# Side-chain swaps in a minibinder against heat shock protein C

The target is heat shock protein C from *Advenella incenata*.

Target sequence: MNSWRPFCLAEQTYELTHLDKYVHTYVQPAKGDNPERKYVVEISFSLHCFTRGPESGESTKTPYAYSDAKETRIFDTRRYELSKSLKTIVEQLPMSACFHTNHSTYFSIKHINEQGVVEDYEIYFSVSKPAGRDSKLQIFVITAYPRDREYTNKPAGRRNKKINFFVILNNVLQGKATRPAP

Starting binder sequence: MVTKKEFEEAKKRLLKIFKDAEEEYGDNEEHARKVDAAEKRIMKKYLSRGWTKAEVTKLISDAIIEHIQALH

Here is the predicted structure of the unmutated complex.
């Protein structure tokens, strides 16, 4: 989605422009004989970053309904407020512990609120490069949610290995698989 | 060219494989191995049926994204 229209309920307007698609350049510093590298990346966010699925028996014919081209979901104030941090979190991926998932080129991070008031904020993203000589790397934030019973019924995985963010970017550029070693 | 119906049926089958692996193995190395094997089998199967690499790549990507979103 290139841009997200505001969510409007009664007289309240919730702007979503912080989740609009944008381009960011990551800079990998020079080290030893390796020169500085720049990675131009297009960053986009899923509807799932600020909405939830309908609960059992819940109608999507509600003032809280929010749709993209594929689905209708329920606008979620908790996810919305957390999503205000997503741009900063994604830009700080070089400093973050990224974790493999069970799927190549799909990764997670955990973000803990400094004040400890909000549960762990778990973010899933994919990294790809579309076909074409001049195509940009793409990061797609697949979902982002606080880890509690309301948003997930699955305990945190314990076998997920870490991976450096620049290794992810370089492997995608080279067309290499990004799976943990057996 | 793959029809929308063929694409959606293939995606549904792959999603079932991912869901079954999630339920049987949880988050462990066996789960990751099963998923990797399934992705490779699906790539080989649909390429041999005349799907383009782009179509098979999109199928696998869409299924993984939808599966991750369904868990959270």
């Amino acid at each position: 989605m290139n841009s997200w229209r505001p969510f409007c309920l009664a007289e309240q307007t919730y702007e979503l422009t912080h989740l609009d698609k944008y381009v960011h350049t990551y800079v990998q510093p020079a080290k030893g004989d390796n020169p500085e590298r720049k990675y131009v990346v297009e960053i986009s966010f899923s509807l799932h970053c600020f909405t939830r699925g309908p609960e059992s028996g819940e109608s999507t014919k509600t003032p809280y309904a929010y749709s993209d081209a594929k689905e209708t979901r329920i606008f979620d104030t908790r996810r919305y407020e957390l999503s205000k941090s997503l741009k900063t979190i994604v830009e700080q991926l070089p400093m973050s512990a990224c974790f493999h998932t069970n799927h190549s080129t799909y990764f997670s991070i955990k973000h803990i609120n400094e004040q400890g008031v909000v549960e762990d904020y778990e973010i899933y993203f994919s990294v790809s490069k579309p076909a074409g000589r001049d195509s940009k790397l793409q990061i797609f934030v697949i979902t982002a949610y606080p880890r509690d019973r309301e948003y997930t019924n699955k305990p945190a995985g314990r076998r997920n290995k870490k991976i450096n963010f620049f290794v992810i970017l370089n492997n995608v550029l080279q067309g290499k698989a990004t799976r943990p070693a057996p | 060219m793959v029809t929308k119906k063929e694409f959606e049926e293939a995606k549904k089958r792959l999603l079932k494989i991912f869901k079954d692996a999630e339920e049987e193995y949880g988050d462990n190395e066996e789960h990751a191995r099963k998923v990797d094997a399934a992705e490779k089998r699906i790539m080989k199967k649909y390429l041999s049926r005349g799907w383009t690499k782009a179509e098979v790549t999109k199928l696998i990507s869409d299924a993984i994204i939808e599966h991750i979103q369904a868990l959270h």

Every binding outcome here comes from scoring the interface of a predicted structure, so neither structures nor outcomes are measured.

## Trial 1: Asp27Asn and Ile65Leu

In the starting design, the first template, loop residue Asp27 hydrogen-bonds to target Asn102, forms a salt bridge with Lys154 and touches Gly157. Binder Ile65, in helix 3, rests against target Phe140 and Ile142. Predicted affinity falls sharply with these swaps, and the template stays. No reliable binding geometry emerges, so the loss of Asp27's charge is only a possible cause.

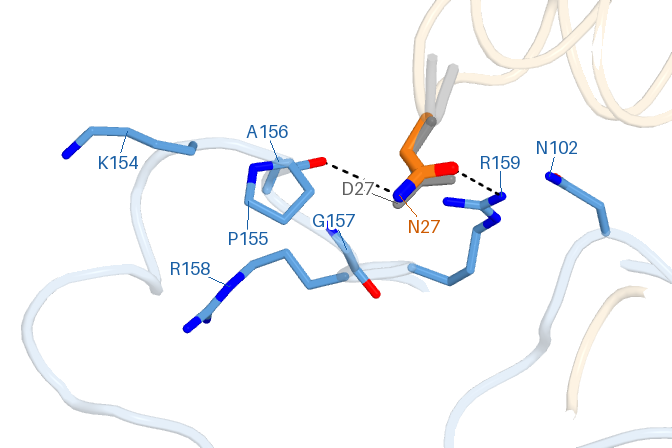
Asp27Asn near target Asn102, Lys154 and Gly157, with the old side chain gray, the new one orange and target residues blue. These views use one predicted model apiece and draw its polar contacts as dashes; the text goes by what most predictions agree on, which may be fewer bonds.

## Trial 2: Ile65Ala and Ile68Phe

Both helix 3 isoleucines touch target Ile142, with Ile65 also meeting target Phe140 and Ile68 meeting target Tyr106 and Tyr124. The variant is far inferior by the score. It cannot be placed confidently on the target, perhaps because a rigid phenyl ring fits poorly beside the tyrosines.

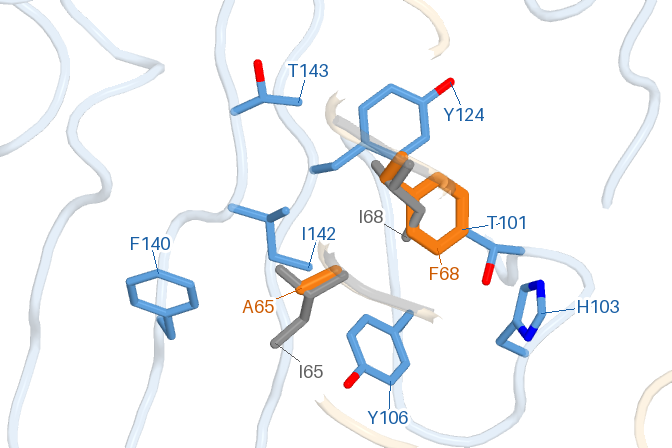
Ile65Ala and Ile68Phe with target Tyr106, Tyr124, Phe140 and Ile142.

## Trial 3: Glu29Tyr and Ile65Tyr

Glu29, in helix 2, has no steady partner, while Ile65 lies against target Phe140 and Ile142. This design is predicted to bind much more weakly. Its placement is uncertain, though tyrosine may be too bulky for position 65.

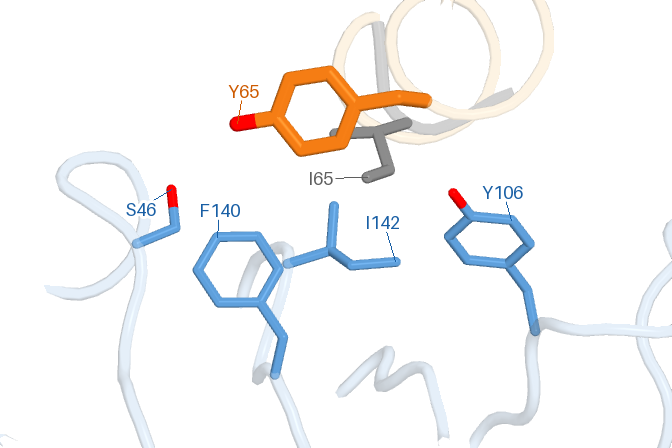
Ile65Tyr beside target Phe140 and Ile142.

## Trial 4: Glu29Lys and Ile64Ala

One swap reverses the charge of the unengaged Glu29; the other shortens Ile64, which contacts target His103 and Tyr106 from helix 3. Predicted affinity rises greatly, and this becomes the template.

Lys29 finds no steady partner, and Ala64 keeps both contacts as the binder shifts. Binder Asn28 gains hydrogen bonds to target Asn102 and Asn160, while binder Glu39 moves its hydrogen bond from target His103 to Ser104. The small alanine plausibly permits better seating, although its effect is not separated from the charge reversal.

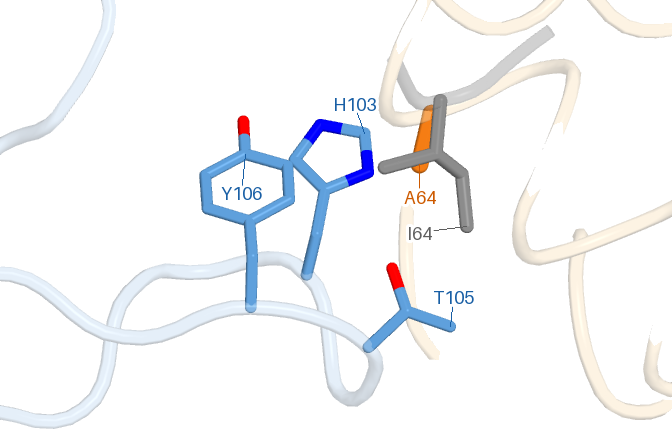
Ile64Ala with target His103, Thr105 and Tyr106.

## Trial 5: Phe18His and Leu71Val

Phe18, in helix 1, leans on target His103; Leu71, ending helix 3, has no steady contact in this template. The pair is inferior by the score. His18 only grazes His103, Val71 stays unengaged, and binder Asn28 and His31 lose their hydrogen bonds to the target. A smaller, more polar ring may cover His103 less well.

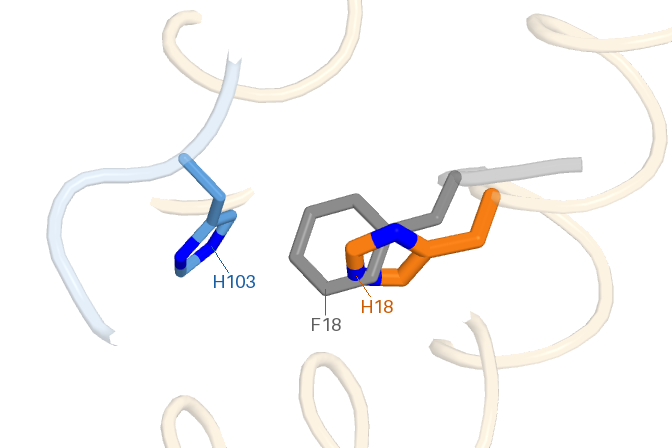
Phe18His next to target His103.

## Trial 6: Ala32Leu and Glu39Pro

In helix 2, Ala32 touches target Asn102, and Glu39 hydrogen-bonds to target Ser104 and pairs with Arg179. Weaker binding is predicted. Leu32 additionally reaches target Gly157 and Arg158, but Pro39 makes no steady contact and binder Asn28 loses its hydrogen bonds. Proline removes the carboxylate and probably also disturbs the helix.

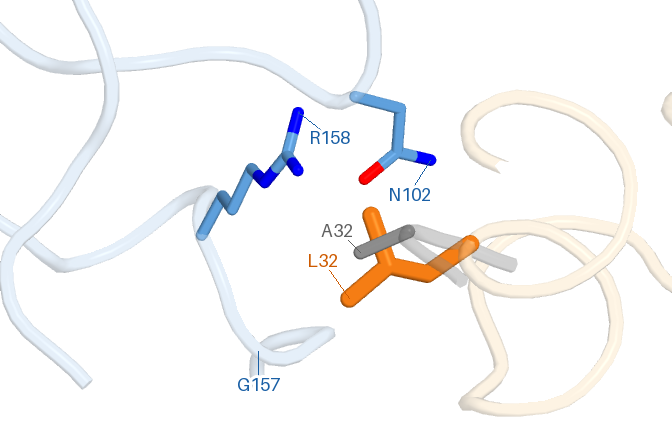
Ala32Leu with target Asn102, Gly157 and Arg158.

## Trial 7: Phe18Asp and Ala64Trp

Binder Phe18 and Ala64 both contact target His103, and Ala64 also meets target Tyr106. Predicted affinity falls. Asp18 adds a hydrogen bond to His103 and Trp64 extends to target Thr105, yet binder Asn28 loses its hydrogen bonds and Val35 leaves His103. The large indole or the new charge may unsettle the neighboring helix 2 contacts.

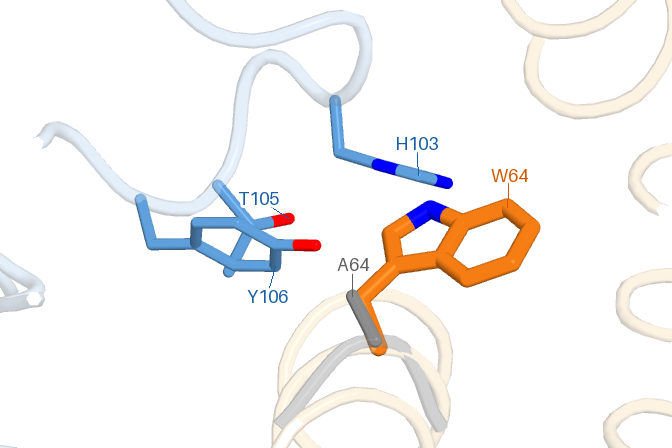
Ala64Trp alongside target His103, Thr105 and Tyr106.

## Trial 8: Val35Lys and Asp36Gln

On helix 2, Val35 sits against target His103 and Asp36 forms a salt bridge with target Arg179. By the score, the result is inferior to the template. Lys35 hydrogen-bonds to His103, but Gln36 merely brushes target Arg179 and Pro180, and binder Asn28 loses its hydrogen bonds. A more positive helix may suit this arginine-bearing surface less well.

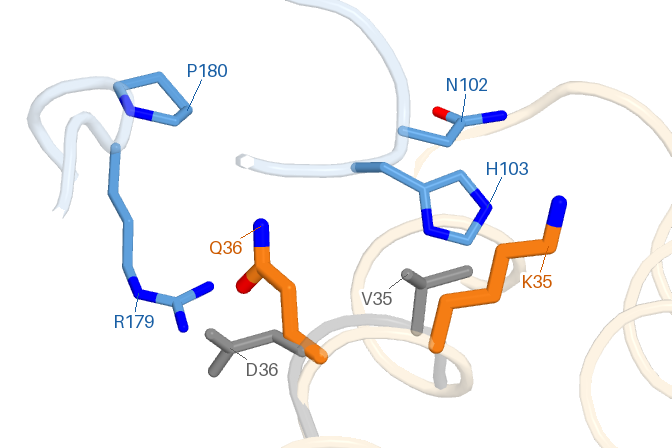
Val35Lys and Asp36Gln with target His103, Arg179 and Pro180.

## Trial 9: Phe18Leu and Asp36Met

These swaps replace the binder's ring against target His103 and its aspartate paired with target Arg179. Predicted affinity is essentially unchanged, and the template is kept. Leu18 maintains the His103 contact, while Met36 scarcely reaches Arg179. Unless the effects cancel, an aliphatic group suffices at 18 and this salt bridge is dispensable, which casts suspicion on Lys35 in trial 8.

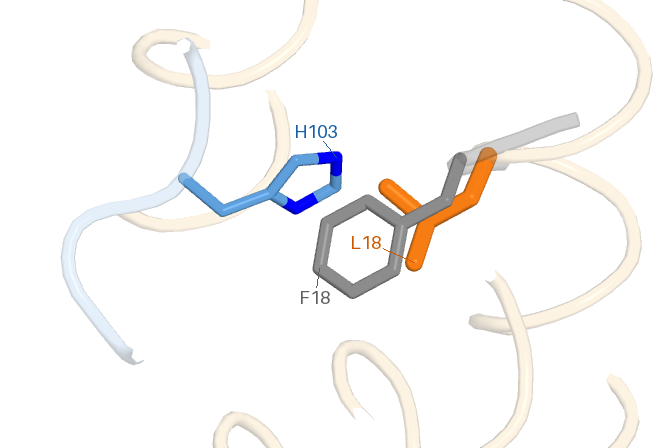
Phe18Leu beside target His103.

## Trial 10: Glu39Lys and Asp62Glu

Binder Glu39 engages target Ser104 and Arg179, whereas Asp62, in helix 3, has no steady partner. The variant is predicted to bind more weakly. Lys39 instead hydrogen-bonds to target His103 and the Asn102 backbone, and Glu62 remains unengaged. The new bonds apparently fail to offset losing those of binder Glu39 and Asn28.

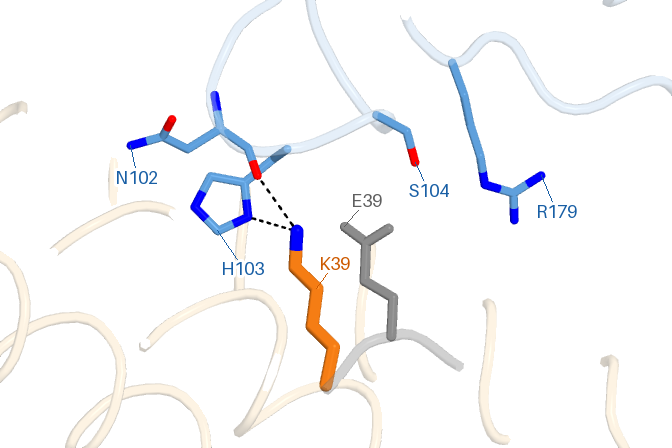
Glu39Lys with target Asn102, His103, Ser104 and Arg179.

## Trial 11: Phe18Gln and Glu39Leu

A polar group replaces Phe18 at target His103, and a hydrophobic one replaces Glu39 at target Ser104 and Arg179. Predicted affinity falls steeply. Gln18 still touches His103, but Leu39 holds neither partner, and binder Asn28 again loses its hydrogen bonds. All three replacements of Glu39 suggest that its carboxylate matters, although each comes with a second swap.

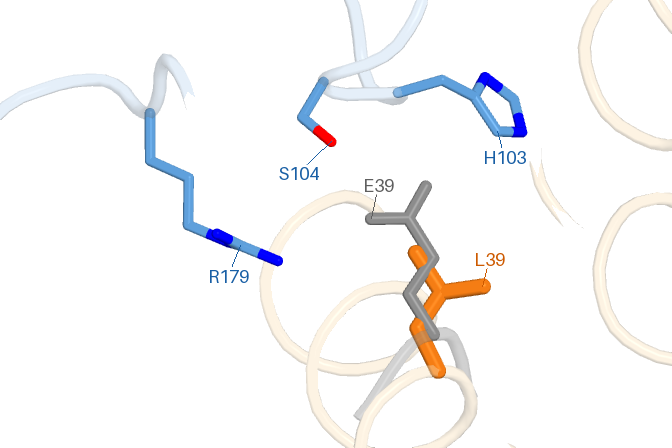
Glu39Leu near target Ser104 and Arg179.

## Trial 12: Ala32Glu and Ala64Val

Binder Ala32 contacts target Asn102, and Ala64 contacts target His103 and Tyr106. Enlarging both gives a design far inferior by the score. The binder repositions: Val64 retains its partners, Glu32 moves to target Pro180, and binder Asn28 and Glu39 lose the hydrogen bonds gained in trial 4. Valine, β-branched like the original isoleucine, may obstruct that seating, though Glu32 could also be responsible.

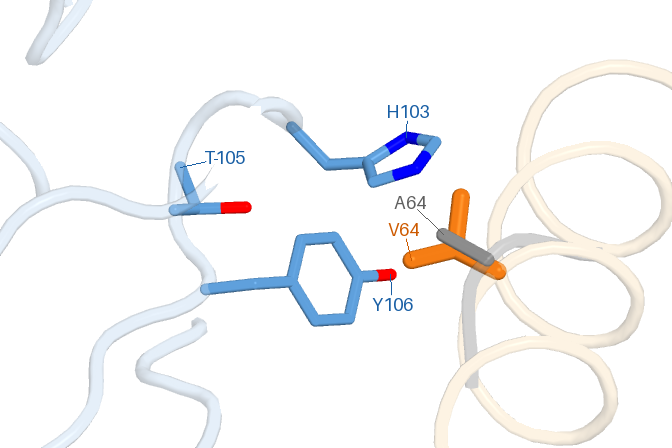
Ala64Val with target His103, Thr105 and Tyr106.

## Trial 13: Glu22Ala and Ile65Ala

Glu22, in helix 1, lacks a steady contact in this template, and Ile65 touches target Phe140 and Ile142. The two designs are about level by the score, so the template stays. Ala65 keeps only Ile142, while binder Lys53 gains a hydrogen bond to the target Gly175 backbone. Bulk at 65 seems unnecessary, which implicates Phe68 in trial 2, albeit on a different template.

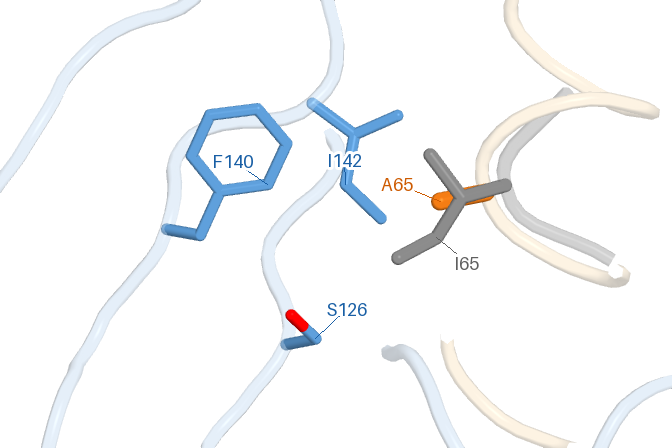
Ile65Ala near target Ser126, Phe140 and Ile142.

## Trial 14: Asn28Gln and Ile65Thr

Asn28, early in helix 2, hydrogen-bonds to target Asn102 and Asn160 and touches Arg158. Binder Ile65 meets target Phe140 and Ile142. The variant is predicted to bind more tightly and becomes the template.

Gln28 now hydrogen-bonds to the Arg158 backbone, and Thr65 retains Ile142. Binder Lys40, Lys53 and Ile68 gain contacts with target Arg179, Gly175 and Thr143, respectively. The longer amide and the smaller residue at 65 may together improve the fit.

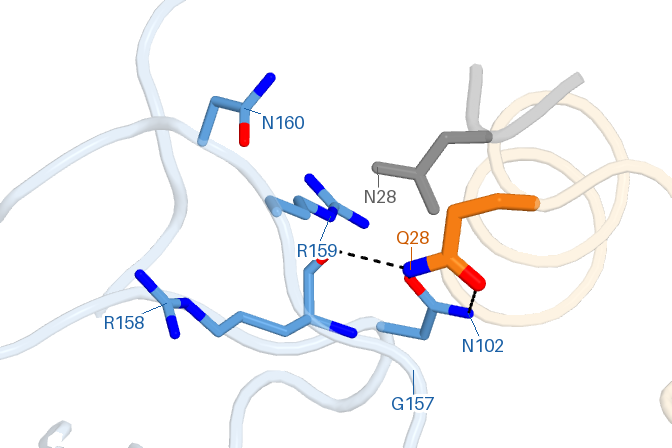
Asn28Gln with target Asn102, Arg158 and Asn160.

## Trial 15: Asp36Glu and Ala64Lys

Binder Asp36 now forms salt bridges with target Arg159 and Arg179, and Ala64 still adjoins target His103 and Tyr106. A large fall in predicted affinity follows the swaps. Glu36 keeps only Arg179. Lys64 retains its partners, but the binder shifts, and its His31 and Ala32 lose contacts with target Asn102. This again suggests that larger residues at 64 disturb helix 2's placement.

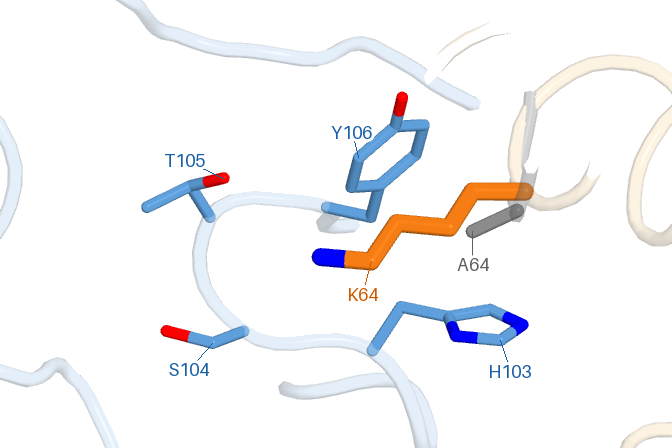
Ala64Lys beside target His103, Ser104 and Tyr106.

## Trial 16: Glu22Asp and Leu71Glu

In this template, Glu22 forms a salt bridge with target Lys154, and the Leu71 backbone hydrogen-bonds to target Asn153. The variant is inferior by the score. Asp22 has no steady partner, and Glu71 only skims Lys154. Aspartate may be too short for the bridge, though the neutral result with Ala22 on the previous template leaves Glu71 a plausible cause.

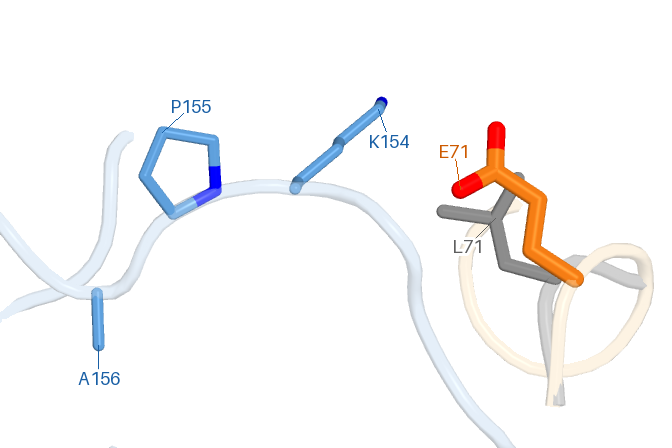
Leu71Glu with target Lys154, Pro155 and Ala156.

## The final design

The best design comes from trial 14 and carries Asn28Gln, Glu29Lys, Ile64Ala and Ile65Thr. It is far superior to the start by the score, and its interface is confidently predicted.

Final binder sequence: MVTKKEFEEAKKRLLKIFKDAEEEYGDQKEHARKVDAAEKRIMKKYLSRGWTKAEVTKLISDAATEHIQALH

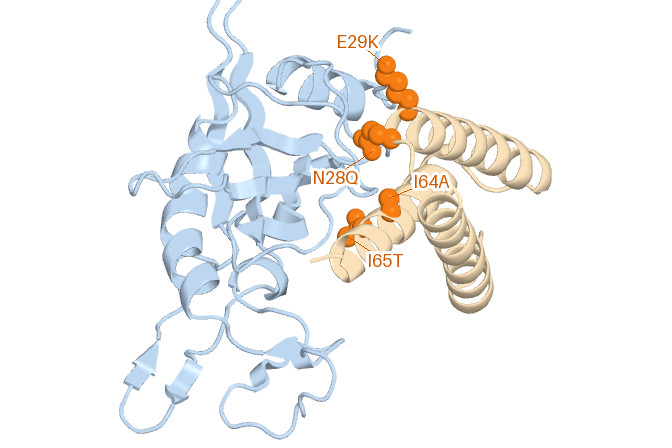
The final complex, with the target pale blue, the binder pale orange and side chains that differ from the start as orange spheres.

## What this target wants from a binder

Because all swaps come in pairs, preferences at single positions are inferences. Around target His103 and Tyr106, the predictions favor alanine at binder position 64, valine at 35 and phenylalanine or leucine at 18. Along helix 2 they favor Glu39 facing target Ser104 and Arg179, a small residue at 32, and Gln28 reaching the target Arg158 backbone.

On helix 3, threonine or alanine suffices at 65, beside an isoleucine at 68 that meets target Tyr106 and Tyr124. Binder His31, Gln69 and His72 also carry the modelled interface but are never varied.

The predictions disfavor enlarging Ala64, placing aromatic rings at 65 or 68, and removing the carboxylate at 39, even when the replacement makes new contacts of its own.